Interviewer: How does a binder grip a surface where greasy side chains lie among acids and bases? It has to cover the former without stranding the latter away from water. Our target is a DUF1048 domain-containing protein from Enterococcus, and we begin with an 88-residue minibinder.

Target: MGIQQMIDEKKEWRVHMIRVKSLPKDYQIVYKEIQKYFFKVAPIGVTEKDGVLSELVELFEEGAQSGKTVLDITGEDVALFADQLIEGKPTLIENRQMKQAH

Starting binder: NKKKKKILIKIINKLIKKKSKKAFFKALKIYPKIGIDDDEADKLIYYFQKKFEDEFTIEELKEIVKLWKLFLRNRVKKLLKKLKKKKN

Folding the sequences together gives this model.
């Protein structure tokens, strides 16, 4: 990875986090907790452009613009909502299962 | 309180030095006693997890994920409850 590519990725992440900080406080809280969860259980690809964290911000922006609360969007079980977002993506467990199948 | 937090953080750091999966699971169970919403403890436990990530069995990974889902639910409930109290 070259130096220019690292600079561009940091700029994109900064822009993404500006979008998050523009959300209402309840959305920011839940975004941060879901982000931390993803890093622990499904770290590959979540920060990529058009990845699951971009999907999450888009959902939350739409919900906030419609006057909904964060739980109106996620439902009461935030962990279930988070798991639905990463469904089909490589998780730690899925990667380990692929290795043991060999 | 701050004194209890410092003691528990010291215990977690000592467990990290043992470099064993058994010590990791003990640290993971100590973490909620500091405060489920404590970001410093969250980072320490995640750092510990990453050191052993390739060595966990599937059953160990299932337990880790189960605990992180429990923590996610409880942290969100606590933090949103705090936010509601500050509104009015």
């Amino acid at each position: 990875m070259g130096i220019q590519q690292m600079i561009d990725e940091k700029k994109e992440w900064r822009v993404h986090m500006i979008r998050v900080k523009s959300l209402p406080k309840d959305y920011q809280i839940v975004y941060k907790e879901i982000q931390k969860y993803f890093f622990k259980v499904a770290p590959i690809g979540v920060t990529e452009k058009d990845g699951v964290l971009s999907e999450l911000v888009e959902l939350f922006e739409e919900g906030a613009q419609s006057g909904k609360t964060v739980l109106d969007i996620t439902g009461e079980d935030v962990a279930l909502f988070a798991d639905q977002l990463i469904e089909g993506k490589p998780t730690l467990i899925e990667n380990r299962q692929m290795k043991q199948a060999h | 309180n701050k004194k209890k937090k410092k003691i528990l953080i010291k215990i977690i750091n000592k467990l990290i030095k043992k470099k064993s999966k058994k010590a990791f699971f003990k640290a993971l169970k100590i973490y909620p006693k500091i405060g489920i919403d404590d970001d410093e403890a969250d980072k320490l436990i995640y750092y510990f997890q990453k050191k052993f990530e390739d060595e966990f069995t599937i059953e160990e990974l299932k337990e880790i994920v189960k605990l992180w889902k429990l923590f996610l639910r409880n942290r969100v409930k606590k933090l949103l409850k705090k936010l509601k109290k500050k509104k009015n």

Designer: Every structure and every effect of a swap here is inferred from computer prediction, not measured.

Interviewer: Suppose the binder changes lysine 69 to leucine and arginine 73 to asparagine. Which way does binding move?

Designer: Downward, the prediction says. Both sit in binder helix 4. Leu69 still lies against target Tyr37 and Ala79 but cannot keep the salt bridge to Asp83. Asn73 trades a salt bridge with target Asp77 for hydrogen bonds to that residue and the nearby backbone. Losing the Asp83 pairing may be the cost.

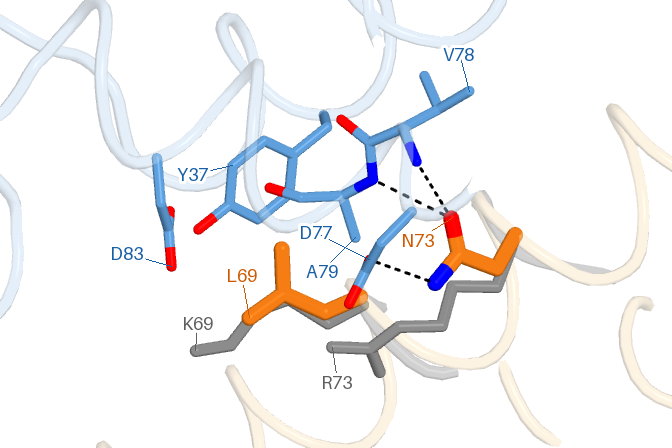
Lysine 69 to leucine and arginine 73 to asparagine, old side chains gray and new orange, with target Tyr37, Asp77 and Asp83 in blue. Only one of the repeated predictions is pictured each time, with dashes for its possible hydrogen bonds; the text goes by what most predictions agree on, which may be fewer bonds.

Interviewer: After aspartate 54 to glycine and phenylalanine 56 to tyrosine, how well does it bind?

Designer: Less well than the start, by prediction. Binder positions 53 and 54, in helix 3, lose their backbone hydrogen bonds to target Arg96, though loop residue 56 keeps its own. Flexible glycine may loosen the helix end.

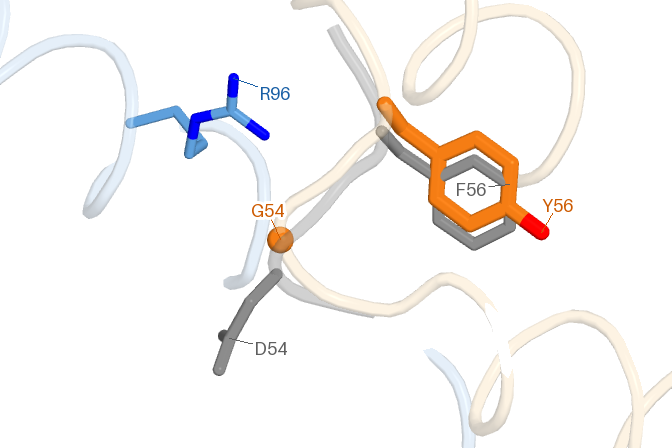
Aspartate 54 to glycine and phenylalanine 56 to tyrosine, beside target Arg96.

Interviewer: Sort lysine 69 to methionine with arginine 75 to leucine: stronger, weaker or no change?

Designer: A far weaker predicted binder. The original helix 4 residues form salt bridges with target Asp83 and Glu33, which neither replacement can do. The variant cannot be placed reliably on the target, so that explanation is tentative.

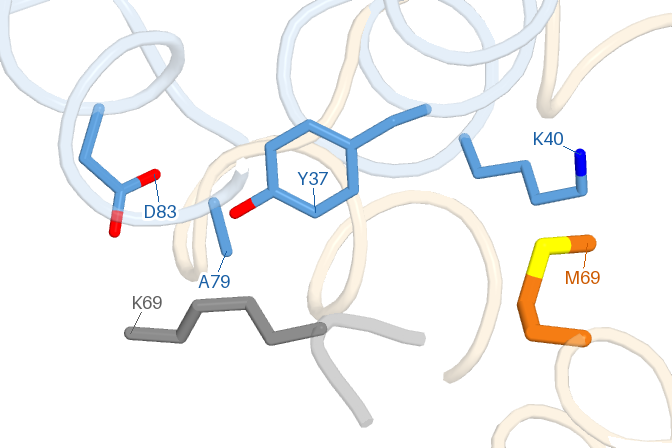
Lysine 69 to methionine, overlaid on the earlier design's pose, near target Tyr37, Ala79 and Asp83.

Interviewer: Would a variant with aspartate 39 to glutamate and tryptophan 68 to tyrosine bind less well than the best design so far?

Designer: No, it is predicted to bind about as well. Glu39, in helix 3, still pairs with target Lys32, though not Lys36. Tyr68 covers target Tyr37 and Lys40 as tryptophan does, and adds Val41. Similar chemistry seems to suffice, but neither swap is kept.

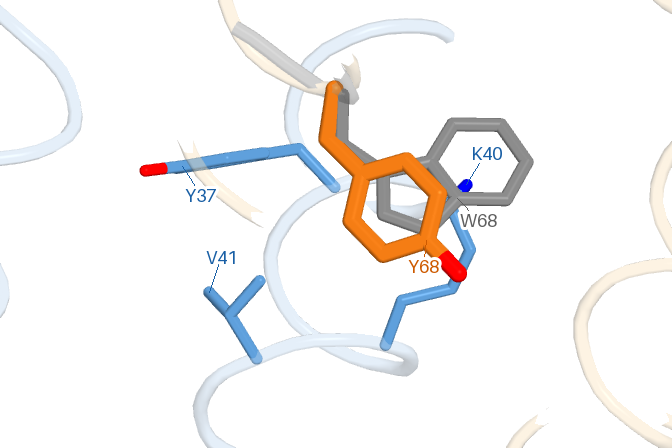
Tryptophan 68 to tyrosine, with target Tyr37, Lys40 and Val41.

Interviewer: Tell me plainly whether glutamate 55 to tyrosine with leucine 72 to aspartate helps or harms.

Designer: It harms predicted binding greatly. Binder Glu55 only grazes the target, whereas Leu72 nestles among target Glu33, Ile34, Tyr37, Val78 and Ala79. No trustworthy arrangement emerges for the variant, but burying an acid in that largely greasy pocket is the likely trouble.

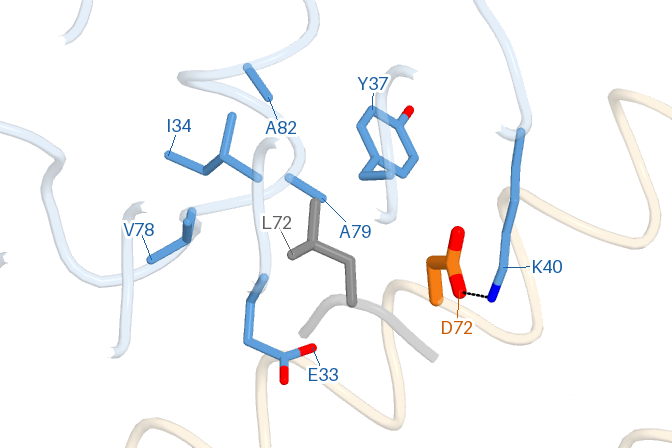
Leucine 72 to aspartate, among target Glu33, Ile34, Tyr37 and Val78.

Interviewer: If the binder acquires phenylalanine 56 to alanine and arginine 75 to proline, where does binding go?

Designer: Sharply downward, as modelled. Ala56 keeps the backbone bond to target Arg96, while Pro75 loses the salt bridge to target Glu33. Proline probably distorts helix 4, and removing the loop's aromatic ring could also unsettle the binder.

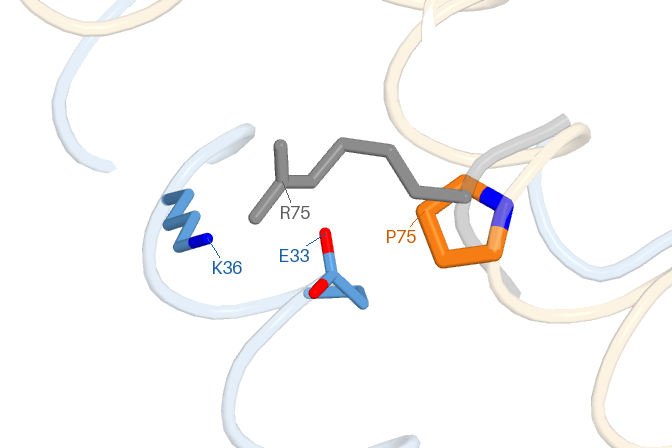
Arginine 75 to proline, near target Glu33 and Lys36.

Interviewer: How well does it bind after glutamine 49 to methionine and leucine 80 to lysine?

Designer: Far less well, the prediction suggests. Leu80, in helix 4, fills a patch formed by target Asp26, Ile29, Val30, Val70 and Leu71. Lysine keeps only Leu71 and pairs with target Glu76 instead. Met49, in helix 3, loses a hydrogen bond to the backbone of target Lys40. Either loss could matter.

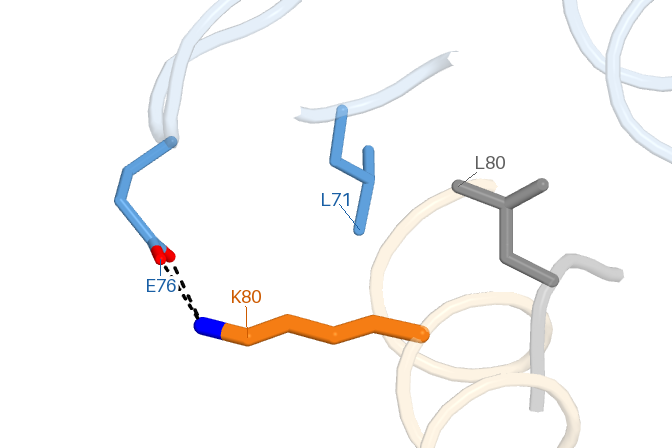
Leucine 80 to lysine, with the old binder overlaid on the new pose, near target Leu71 and Glu76.

Interviewer: Stronger, weaker or unchanged: leucine 72 to tyrosine plus leucine 80 to tyrosine?

Designer: Much weaker, by computation. Tyr72 shifts out of the leucine's pocket toward target Lys36 and Lys40, and Tyr80 gives up target Ile29 and Val30. The rings appear too bulky to sit as the leucines do.

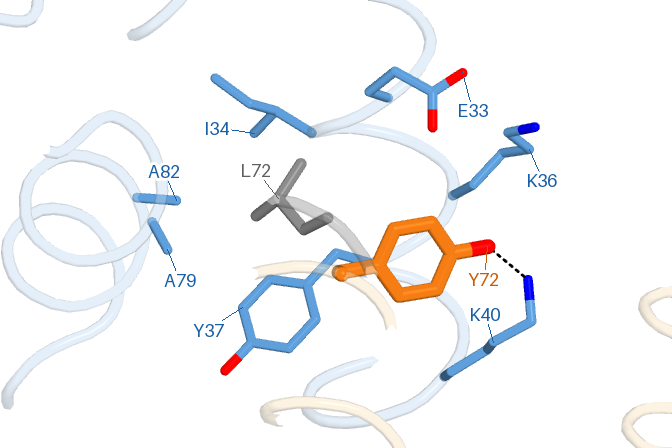
Leucine 72 to tyrosine, with target Ile34, Lys36, Tyr37 and Lys40.

Interviewer: Would glutamate 55 to glutamine with arginine 75 to glutamine weaken binding?

Designer: No, predicted binding is about the same. Gln55 has no lasting target contact, and Gln75 still rests against target Glu33. The salt bridge there seems dispensable, perhaps because repulsion from target Lys36 disappears with it. The start remains the best design so far.

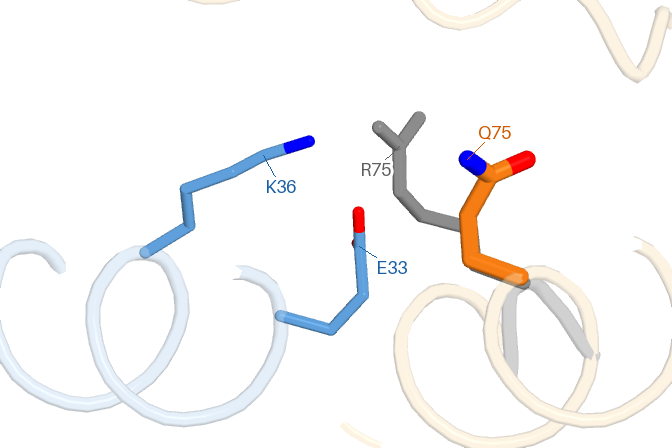
Arginine 75 to glutamine, beside target Glu33 and Lys36.

Interviewer: Does arginine 75 to tyrosine with valine 76 to leucine help or harm?

Designer: It does heavy harm to modelled binding. Tyr75 touches target Glu33 without a charge pair, Leu76 loses touch with that glutamate, and binder Leu72 parts from target Val78. Extra bulk may keep helix 4 from settling.

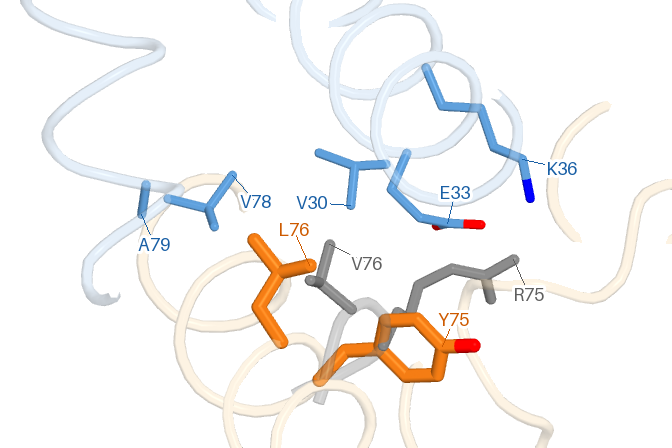
Valine 76 to leucine and arginine 75 to tyrosine, with target Val30, Glu33 and Val78.

Interviewer: Imagine isoleucine 58 to asparagine together with valine 76 to leucine. Which direction?

Designer: Steeply downward in the prediction. Ile58, in helix 4, lies along target Arg96, Gln97 and Gln100, a surface asparagine hardly reaches. Leu76 gains target Val30, but binder Leu72 again loses Val78, and binder Leu80 loses Asp26 and Ile29. Crowding at 76 would fit both variants, though neither isolates it.

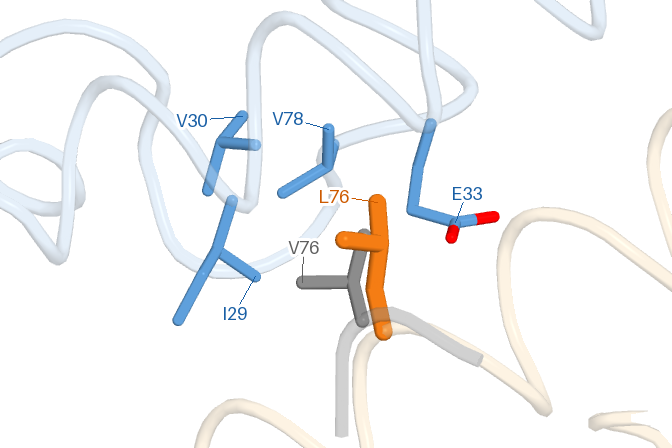
Valine 76 to leucine, among target Ile29, Val30, Glu33 and Val78.

Interviewer: After arginine 73 to asparagine and arginine 75 to lysine, how well does it bind?

Designer: Better than before, as predicted, and this becomes the best design so far. Asn73 replaces the salt bridge to target Asp77 with hydrogen bonds to Asp77 and the backbone of Val78 and Ala79, where a short amide seems to fit neatly. Lys75 preserves the pairing with target Glu33. Neither swap can take sole credit, but the result hints that Leu69 is the liability in the earlier Asn73 variant.

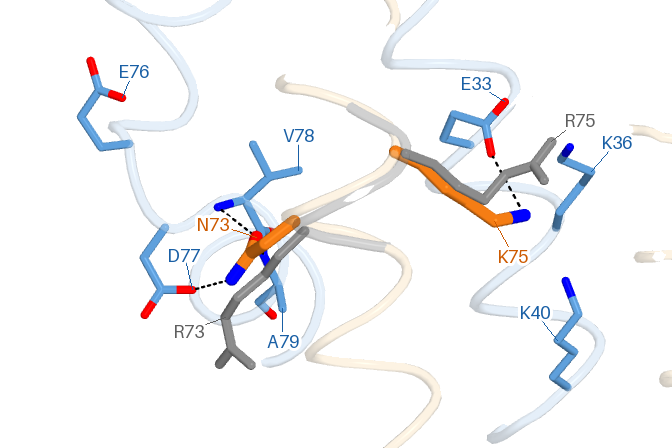
Arginine 73 to asparagine and arginine 75 to lysine, with target Glu33, Asp77, Val78 and Ala79.

Interviewer: Starting from that design, which bin takes aspartate 42 to proline with valine 65 to isoleucine: stronger, weaker or no change?

Designer: Far weaker, as computed. Ile65 keeps valine's contacts with target Val41 and Ile93. Pro42 loses the salt bridge to target Lys40, and binder Asp39 and Tyr46 lose contacts too, suggesting that proline disturbs helix 3.

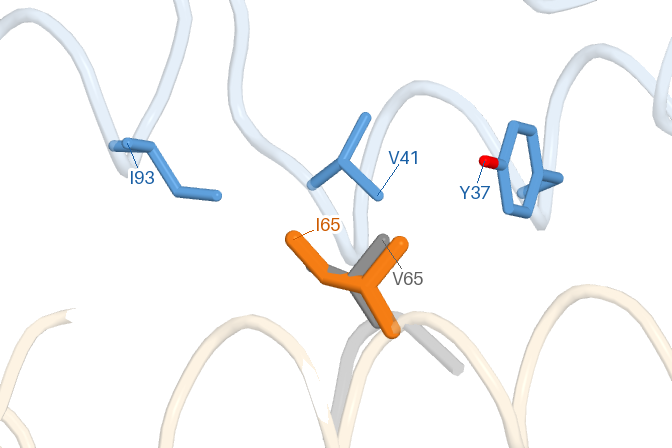
Valine 65 to isoleucine, with target Tyr37, Val41 and Ile93.

Interviewer: Would it bind less well with tryptophan 68 to phenylalanine and leucine 80 to valine?

Designer: Yes, it is expected to bind much less well. Phe68 still covers target Tyr37 and Lys40, but Val80 only brushes target Val30 and Leu71. Valine looks too short for the patch leucine fills.

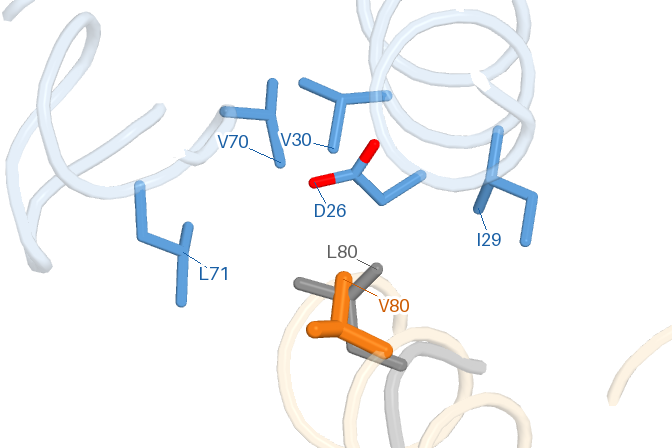
Leucine 80 to valine, with target Ile29, Val30, Val70 and Leu71.

Interviewer: Plainly, does leucine 72 to tyrosine with leucine 80 to glutamine help or harm?

Designer: It harms predicted binding badly. Tyr72 stays near the pocket this time, but binder Trp68 loses target Tyr37. Gln80 leaves the greasy patch to hydrogen-bond with the backbone of target Glu76 and Val78, apparently a poor exchange.

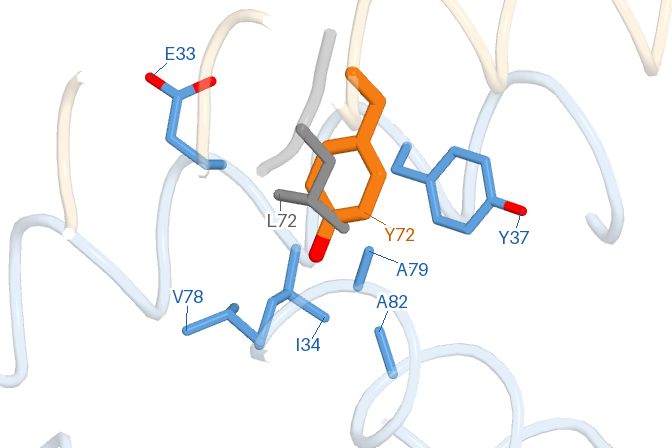
Leucine 72 to tyrosine, with target Glu33, Ile34, Tyr37 and Ala82.

Interviewer: Suppose it takes tyrosine 46 to arginine and leucine 80 to phenylalanine. Where does binding head?

Designer: Far downward, by prediction. Tyr46, in helix 3, rests on target Phe39 and Lys40, while arginine finds no stable partner. Phe80 reaches target Val70 and Leu71 but loses Asp26, Ile29 and Val30, so shape probably matters there as well as greasiness.

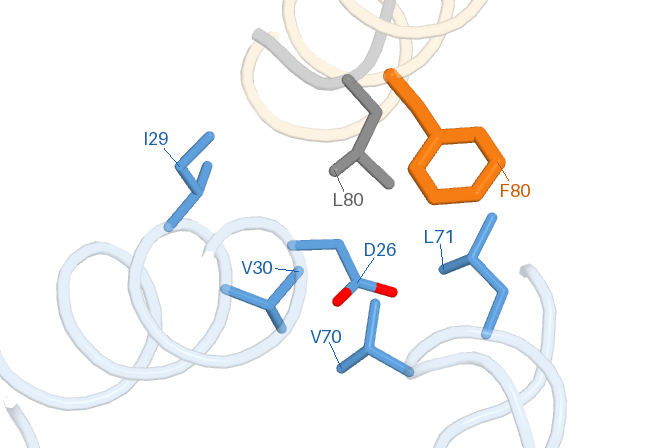
Leucine 80 to phenylalanine, with target Ile29, Val30, Val70 and Leu71.

Interviewer: How does it bind after isoleucine 58 to aspartate and lysine 75 to valine?

Designer: Less well, as modelled. Asp58 merely skims target Arg96 and Gln97, and Val75 has no charge to offer target Glu33. New salt bridges to target Lys36 form elsewhere but seemingly do not repay the lost packing.

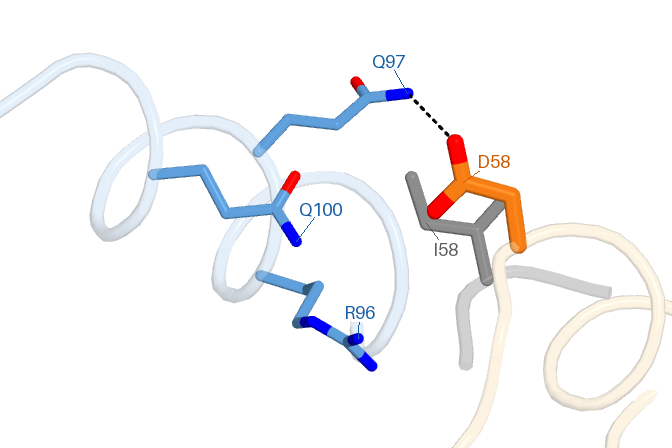
Isoleucine 58 to aspartate, beside target Arg96, Gln97 and Gln100.

Interviewer: Sort tyrosine 46 to leucine with leucine 83 to tyrosine: stronger, weaker or no change?

Designer: A stronger predicted binder, and both swaps are kept. Leu46 still meets target Phe39 and Lys40, and Tyr83, in helix 4, still meets target Lys25, Asp26 and Ile29, so their own contacts do not explain the gain. Elsewhere, binder Asp38 pairs with target Lys36, while binder Trp68 and Leu80 add target Val41 and Val70 respectively, which may reflect a closer fit.

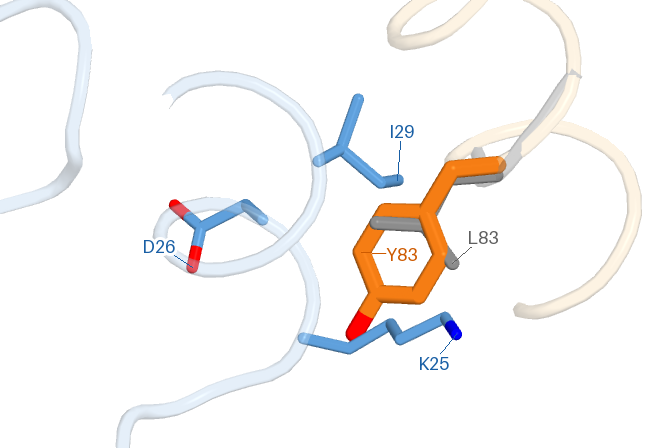
Leucine 83 to tyrosine, with target Lys25, Asp26 and Ile29.

Interviewer: Which design is best overall?

Designer: That one, carrying Leu46, Asn73, Lys75 and Tyr83. It is predicted to bind far better than the start, with a confidently modelled interface.

Final binder: NKKKKKILIKIINKLIKKKSKKAFFKALKIYPKIGIDDDEADKLILYFQKKFEDEFTIEELKEIVKLWKLFLNNKVKKLLKKYKKKKN

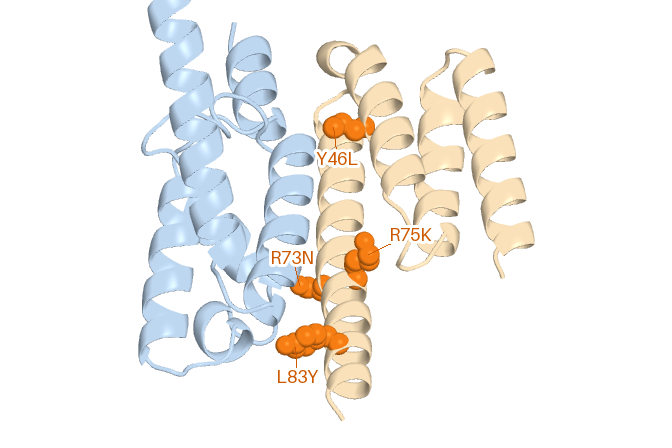
The whole final complex, target pale blue and binder pale orange, with side chains that differ from the start as orange spheres.

Interviewer: So what does this target want from a binder?

Designer: The swaps come in pairs, so lessons about single positions are inferences. The predictions favor a closely fitted greasy face on binder helix 4: Ile58 along target Arg96, Leu72 beside target Tyr37, a compact Val76, and Leu80 over target Ile29, Val30 and Leu71. The binder also does well with a large aromatic at 68, and with Tyr83 accompanied by Leu46 on helix 3.

Around that face they favor matched polar partners: binder Lys69 for target Asp83, binder Asn73 for the target backbone at Val78 and Ala79, and binder acids at 38, 39 and 42 for the target's lysines. Binder position 75 suits a long polar side chain, charged or not. They disfavor proline or glycine in the contacting helices, polar residues at 58, extra bulk at 76, and changes of size or polarity at the leucines in positions 72 and 80.